Designing a minibinder against the ClpP protease subunit

The target was the proteolytic subunit of the ATP-dependent Clp protease from Bacillota. The site consisted of a short strand, the helix following it and a few residues further along the chain.

Target sequence: MTVPTTRTATAAGYMTSDCLSEEFSRRRIYITEEITDSMAAGICCQINHLASLTNDDITLWIMSPGGSVSAGSAILDTMNSCGCEFRTIVMGTAASMAAVIASSGTKGKRYIGSNSGMMIHQALGGFSGQTADILRTAQYIEKVNNRLYGILAANTGMSMEKIATDCDRDYHLNADEAIEYGLVDQIFNSFEE

The starting binder, 63 residues long: MRKRPRRFTHEVMKEILDRVDRYIIDNGLSSARDYALKLEFDDGIVYVRTKADLENPIYTIEY

A model of the two together, with the target as the first chain:
Amino acid sequence: MTVPTTRTATAAGYMTSDCLSEEFSRRRIYITEEITDSMAAGICCQINHLASLTNDDITLWIMSPGGSVSAGSAILDTMNSCGCEFRTIVMGTAASMAAVIASSGTKGKRYIGSNSGMMIHQALGGFSGQTADILRTAQYIEKVNNRLYGILAANTGMSMEKIATDCDRDYHLNADEAIEYGLVDQIFNSFEE
Amino acid sequence: MRKRPRRFTHEVMKEILDRVDRYIIDNGLSSARDYALKLEFDDGIVYVRTKADLENPIYTIEY
């Protein structure tokens, strides 16, 4: 992601920074790409760094199609272990694992833009290999799905059975529907409120 | 008549693979079982491919 730089006059000349660094200094972390191992490692590193400084809230600004369940789970585990509460803000779309992360923010501190949406679905995609390998992967994915349904149920207050049923296919929610479903708490207006 | 929601389970995958095997046999594609399969799930449909053509499915299945 390419971002503008800023320049600040000092007695010795100019100091430069970039917009992401300025946001990070405000304890804001941007989740704005497919969730991969390398992306998740960077997010976890940022969370751990901010948590080492203070226990003040960390903000996650989220616009992501989702991605790897194991990578997303690393983010979730880091959120749960760091000792900070999390304000999550969905802008554009938070889909799949990104929806799980967004809904895992601290209750009452989960936000969505009024023109934004969320999508939840079962963990499916491609299977490849010999038949026996595919069957083993299917058993694993079933276990993963049940775990993710449990997380979503805890985050929303819905039953696991309703979550599993809704996730049979891509389940799209606009901002008001996401609030009603319990994935987020309220419309985001501004960082100051 | 309303169809049951299609929740993914390993039993569903087993049924899908049985249908793929039958299709391979019925269409004289028995050597395709020696190749790795690639199954792509999309909105209640499974696209079945083999190494011979990773762009064009040999079979599609509603589940």

The binder's first strand paired with the target backbone between Gly125 and Gly129. Its first helix lay against the target helix from Thr131 to Glu142, and its N-terminal loop reached toward Ala164. Every structure, gain, loss and neutral result described here was estimated by computation, not measured. Mutations were always in the binder, and each mutant was built from and compared with the best design so far.

The first mutant was His10Leu. This helix histidine packed against the target's Ala138 and Gln139 and hydrogen-bonded to Glu142. Predicted binding was essentially unchanged, and the mutation was not kept. Leucine retained the packing and a backbone hydrogen bond to Glu142, but the side-chain bond and a few contacts elsewhere disappeared. The histidine's polar group therefore seemed dispensable.

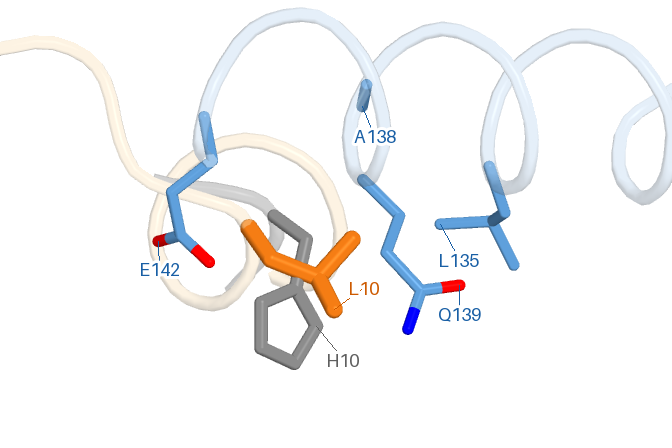
His10Leu near the target's Ala138, Gln139 and Glu142, with the old side chain gray, the new one orange and target residues blue. These views use one predicted model apiece and draw its polar contacts as dashes; the text goes by what most predictions agree on, which may be fewer bonds.

Lys14Glu + Ile24Phe changed the first helix, where Lys14 rested on the target's Leu135 and Ile24 had no steady target contact. The pair was predicted to strengthen binding and became the best design so far. Glu14 still touched Leu135, and Phe24 stayed out of the interface. The contacts did not explain the gain, and neither mutation could be credited alone.

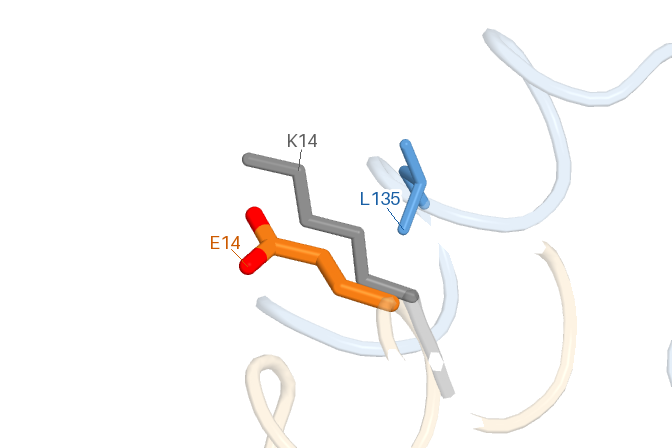
Lys14Glu beside the target's Leu135.

Leu17Phe enlarged a helix residue that sat against the target's Thr131, Ile134 and Leu135. This was expected to hurt, so leucine stayed. Phenylalanine reached the same residues, but the binder's Glu14 lost Leu135, while its Lys38 picked up Ser128. The rigid ring may have fitted this shallow nonpolar patch less well and nudged the helix.

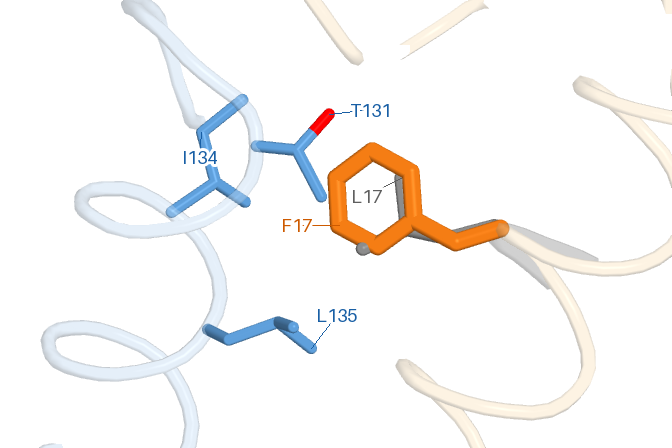
Leu17Phe with the target's Thr131, Ile134 and Leu135.

In Thr9Tyr + Leu37Gln, the original loop threonine touched the target's Glu142, and the strand leucine made a backbone hydrogen bond to Gly129. The modelled interface deteriorated, and the pair was dropped. Both contacts survived and the binder's Asp34 gained a hydrogen bond to Gln130, but its Phe8 came away from Phe127. Either a bulky tyrosine or a polar glutamine beside a nonpolar surface could have been responsible.

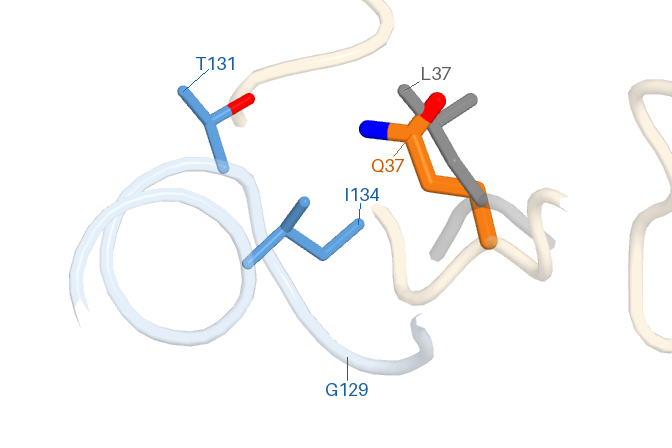
Leu37Gln near the target's Gly129, Thr131 and Ile134.

Pro5Phe + Arg33Leu altered loops at opposite ends of the interface. Pro5 lay against the target's Arg169, while Arg33 only grazed Gln130 and Thr131. The changes were predicted to be tolerated but brought no advantage and were not retained. Phe5 touched Asp168 as well as Arg169, and Leu33 settled on Thr131. Extra contact at these probably exposed edges seemed to be worth little.

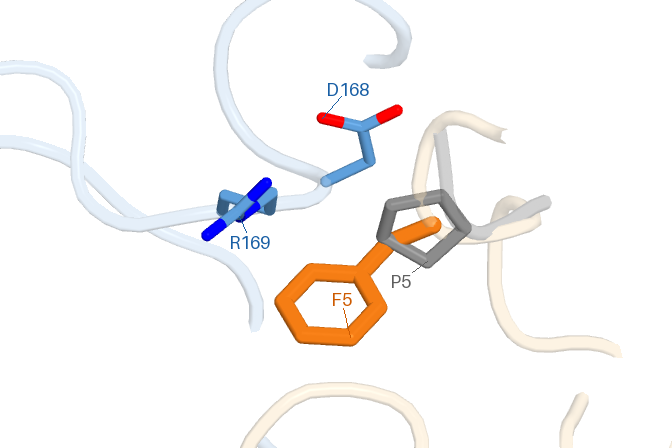
Pro5Phe beside the target's Asp168 and Arg169.

Leu39Val + Phe41Lys fell in the binder's pairing strand. Leu39 made a backbone hydrogen bond to the target's Phe127 and packed against Ile134, and Phe41 covered Leu124 and Phe127. Predicted binding was greatly reduced, and the mutant was rejected. Val39 kept the backbone bond but no longer reached Ile134, and Lys41 merely brushed Leu124. Although the two effects could not be separated, strand pairing apparently needed the support of large nonpolar side chains.

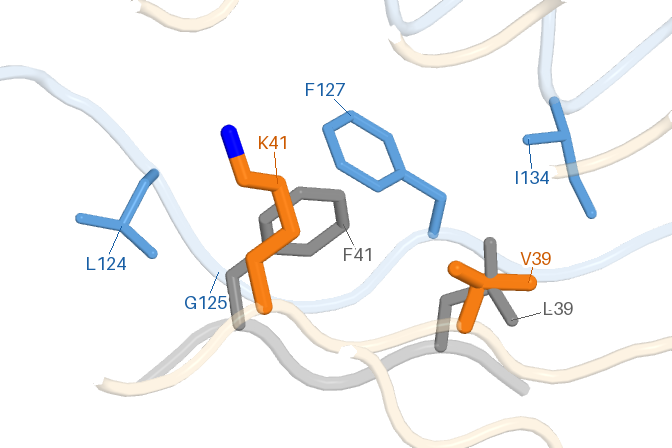
Leu39Val + Phe41Lys with the target's Leu124, Gly125, Phe127 and Ile134.

Next came Arg6Lys + Arg7Ala + Glu14Lys. Arg6 had only a glancing contact with the target's Asp168, Arg7 packed against Ala164, and Glu14 against Leu135. The modelled interface was neither better nor worse, so the best design so far stood. Both lysines behaved like the residues they replaced, while Ala7 lightly touched Gln122, Ala164 and Asp168. These positions appeared permissive, although opposing effects might have cancelled.

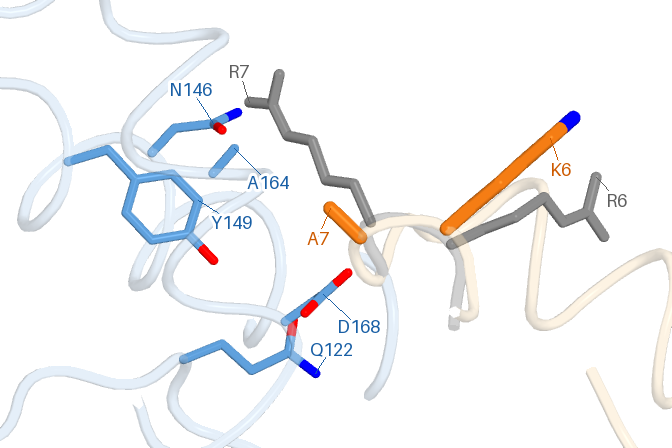
Arg6Lys and Arg7Ala near the target's Gln122, Ala164 and Asp168.

Thr9Ser + Met13Leu + Glu14Ile replaced the threonine next to the target's Glu142, the glutamate on Leu135, and a methionine nestled among Phe127, Ile134, Leu135 and Ala138. The combination was predicted to weaken binding and was discarded. Leu13 held only Ile134 and Leu135, Ser9 made no steady contact, and Ile14 scarcely reached Leu135. The binder's Phe8 also lost Ala138 and Ile141, and His10 lost its backbone bond to Glu142. Leucine may have lacked methionine's reach, but the other mutations could also have loosened this region.

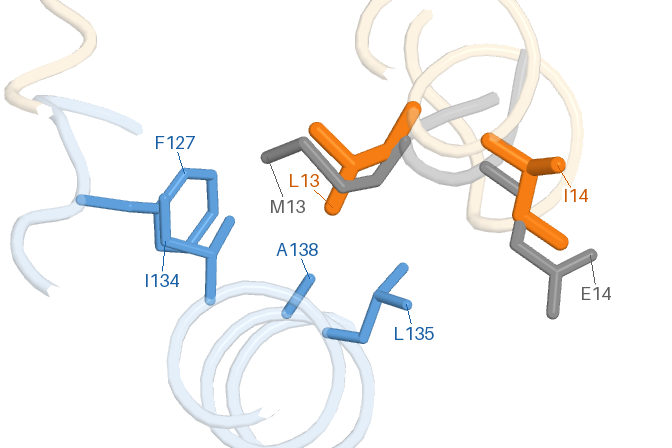
Met13Leu and Glu14Ile with the target's Phe127, Ile134, Leu135 and Ala138.

Pro5Asp + Leu39Pro + Glu40Pro removed the proline lying on the target's Arg169, the strand leucine engaging Phe127 and Ile134, and a glutamate without steady target contacts. This was predicted to be severely damaging, and none of it was kept. No reliable bound arrangement emerged. Proline has no backbone amide hydrogen to donate and fits poorly within a strand, so consecutive prolines probably disrupted the pairing, whatever Asp5 contributed.

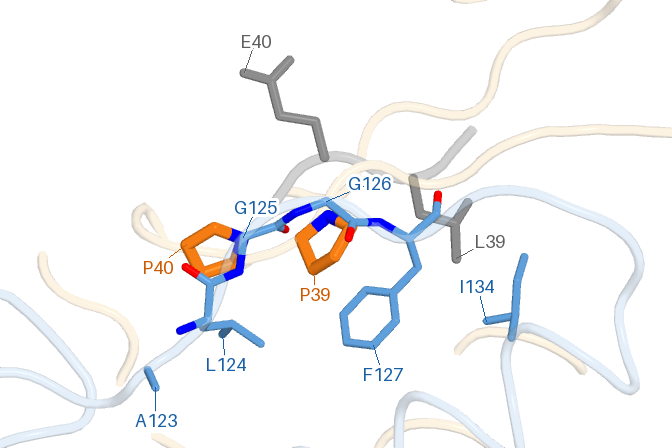
Leu39Pro and Glu40Pro, laid onto the earlier design's pose, beside the target's Leu124 to Phe127 and Ile134.

Met13Phe + Leu37Gln revisited the methionine between the target's strand and helix, and the leucine bonded to Gly129. The pair was expected to hurt badly and was set aside. The model could not place the binder with confidence. Leu37Gln had earlier appeared in a mutant with a milder loss, which suggested that a rigid ring at position 13 added strain, although no mutant tested it alone.

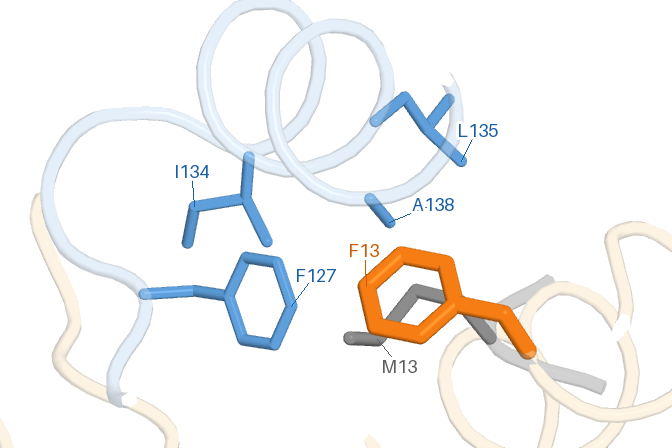
Met13Phe among the target's Phe127, Ile134, Leu135 and Ala138.

Arg7Ala was then tried by itself, removing the long side chain that lay on the target's Ala164. Predicted binding stayed about the same, and arginine was retained. Alanine again made only faint contact with Gln122, Ala164 and Asp168. The arginine side chain thus seemed to contribute little.

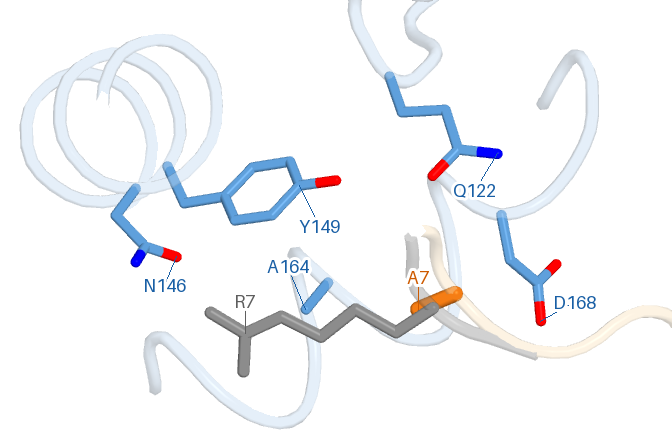
Arg7Ala near the target's Gln122, Ala164 and Asp168.

Ala36Ile changed the loop residue just before the binder's strand, where alanine hardly touched the target's Gly129. It was predicted to be advantageous and gave the new best design so far. Isoleucine packed properly against Gly129, and the binder's Lys38 gained contact with Ser128. Glycine leaves the target backbone exposed, and a larger, branched side chain could plausibly cover it. Isoleucine's preference for an extended backbone may also have steadied the start of the strand.

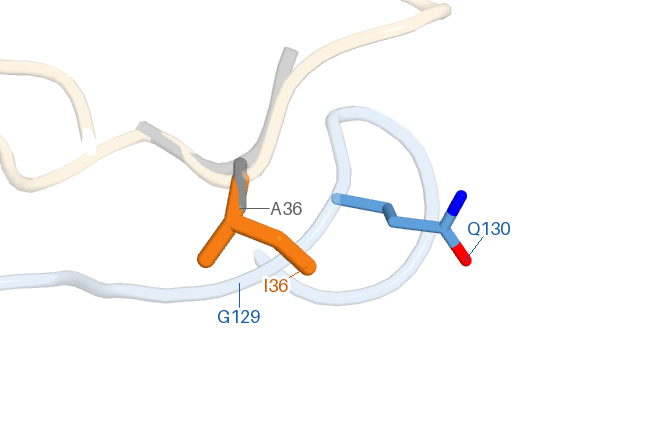
Ala36Ile beside the target's Gly129 and Gln130.

Glu14Lys + Arg19Glu + Ile25Leu lay wholly in the first helix. Glu14 rested on the target's Leu135, whereas Arg19 and Ile25 had no steady target contacts. The modelled interface improved, and all three mutations were carried forward. Yet Lys14 only skimmed Leu135, Glu19 and Leu25 stayed clear of the target, and the binder's Asp43 lost its salt bridge to Arg169. The contacts offered no explanation, though an effect on the binder's own fold was possible. Position 14 had now changed in both directions within favorable mutants, so no charge preference could be inferred there.

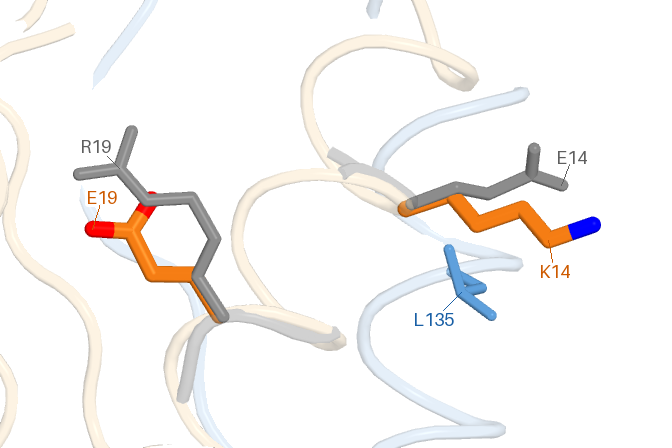
Glu14Lys and Arg19Glu, shown with the target's Leu135.

In Arg4His + Met13Arg + Leu17Ile, Arg4 had made no steady target contact, while Met13 and Leu17 together covered the target's Phe127, Thr131, Ile134, Leu135 and Ala138. Predicted binding was sharply reduced, and the mutant was abandoned. Its position on the target was too uncertain for contacts to be assigned. Forcing a charged arginine into the nonpolar center was the likeliest cause, though isoleucine's different branching may have contributed.

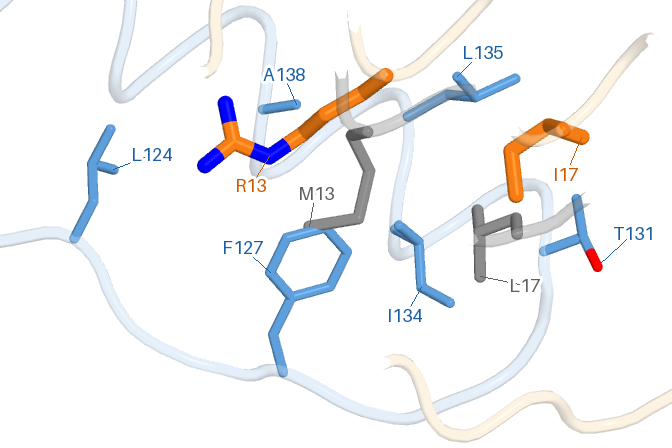
Met13Arg and Leu17Ile with the target's Phe127, Thr131, Ile134, Leu135 and Ala138.

Leu37Asp replaced the strand leucine whose backbone bonded to the target's Gly129. This single mutation was predicted to weaken binding greatly and was not adopted. Asp37 lost that bond and only grazed Phe127 and Ser128. The binder's Ile36 and Lys38 lost their packing, while its Asp34 and Tyr35 now met Thr131 and Gly129, suggesting that the strand had slipped. Aspartate forms strands poorly and is costly to shield from water. A need for a nonpolar residue here would also fit both mutants containing Leu37Gln.

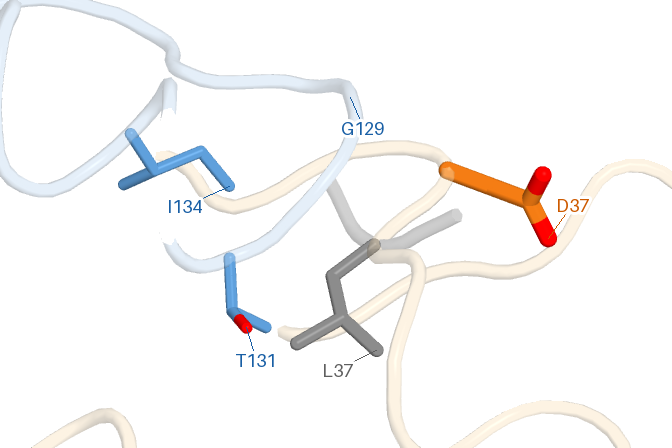
Leu37Asp near the target's Gly129, Thr131 and Ile134.

The best design overall carried Arg19Glu + Ile24Phe + Ile25Leu + Ala36Ile, with position 14 back at lysine. It had a confidently modelled interface and was predicted to bind far better than the starting design.

Final sequence: MRKRPRRFTHEVMKEILDEVDRYFLDNGLSSARDYILKLEFDDGIVYVRTKADLENPIYTIEY

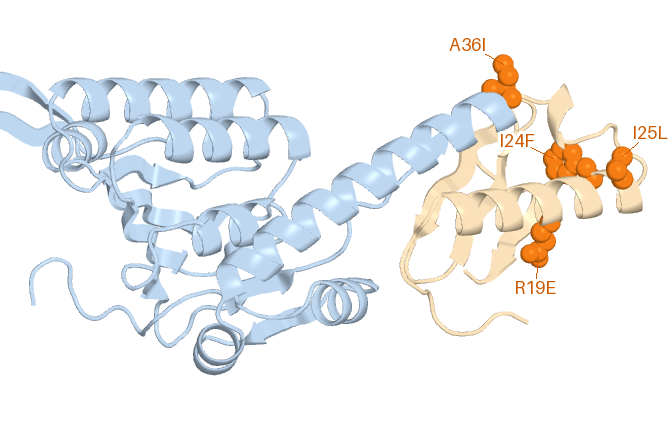
The whole final complex, with the target pale blue, the binder pale orange and side chains that differ from the start as orange spheres.

For this target, the predictions favor a binder that pairs a strand with Gly125 to Gly129 and covers the nonpolar surface of Leu124, Phe127, Ile134, Leu135 and Ala138. On the binder's strand, that means large hydrophobic residues such as Leu37, Leu39 and Phe41, preceded by a branched Ile36 over the target's Gly129. On its helix, they favor a long, flexible Met13 and an aliphatic Leu17. The loop residue Phe8 was never mutated, but it packed into the same surface and is sensible to keep. Binder positions 5, 6, 7, 10, 14 and 33 appear more forgiving, and changes away from the interface are worth exploring. The predictions argue against prolines in the pairing strand, charged or shortened side chains at the nonpolar center, and aromatic rings at positions 13 and 17, although only Leu17Phe and Leu37Asp among the unfavorable changes were tested alone.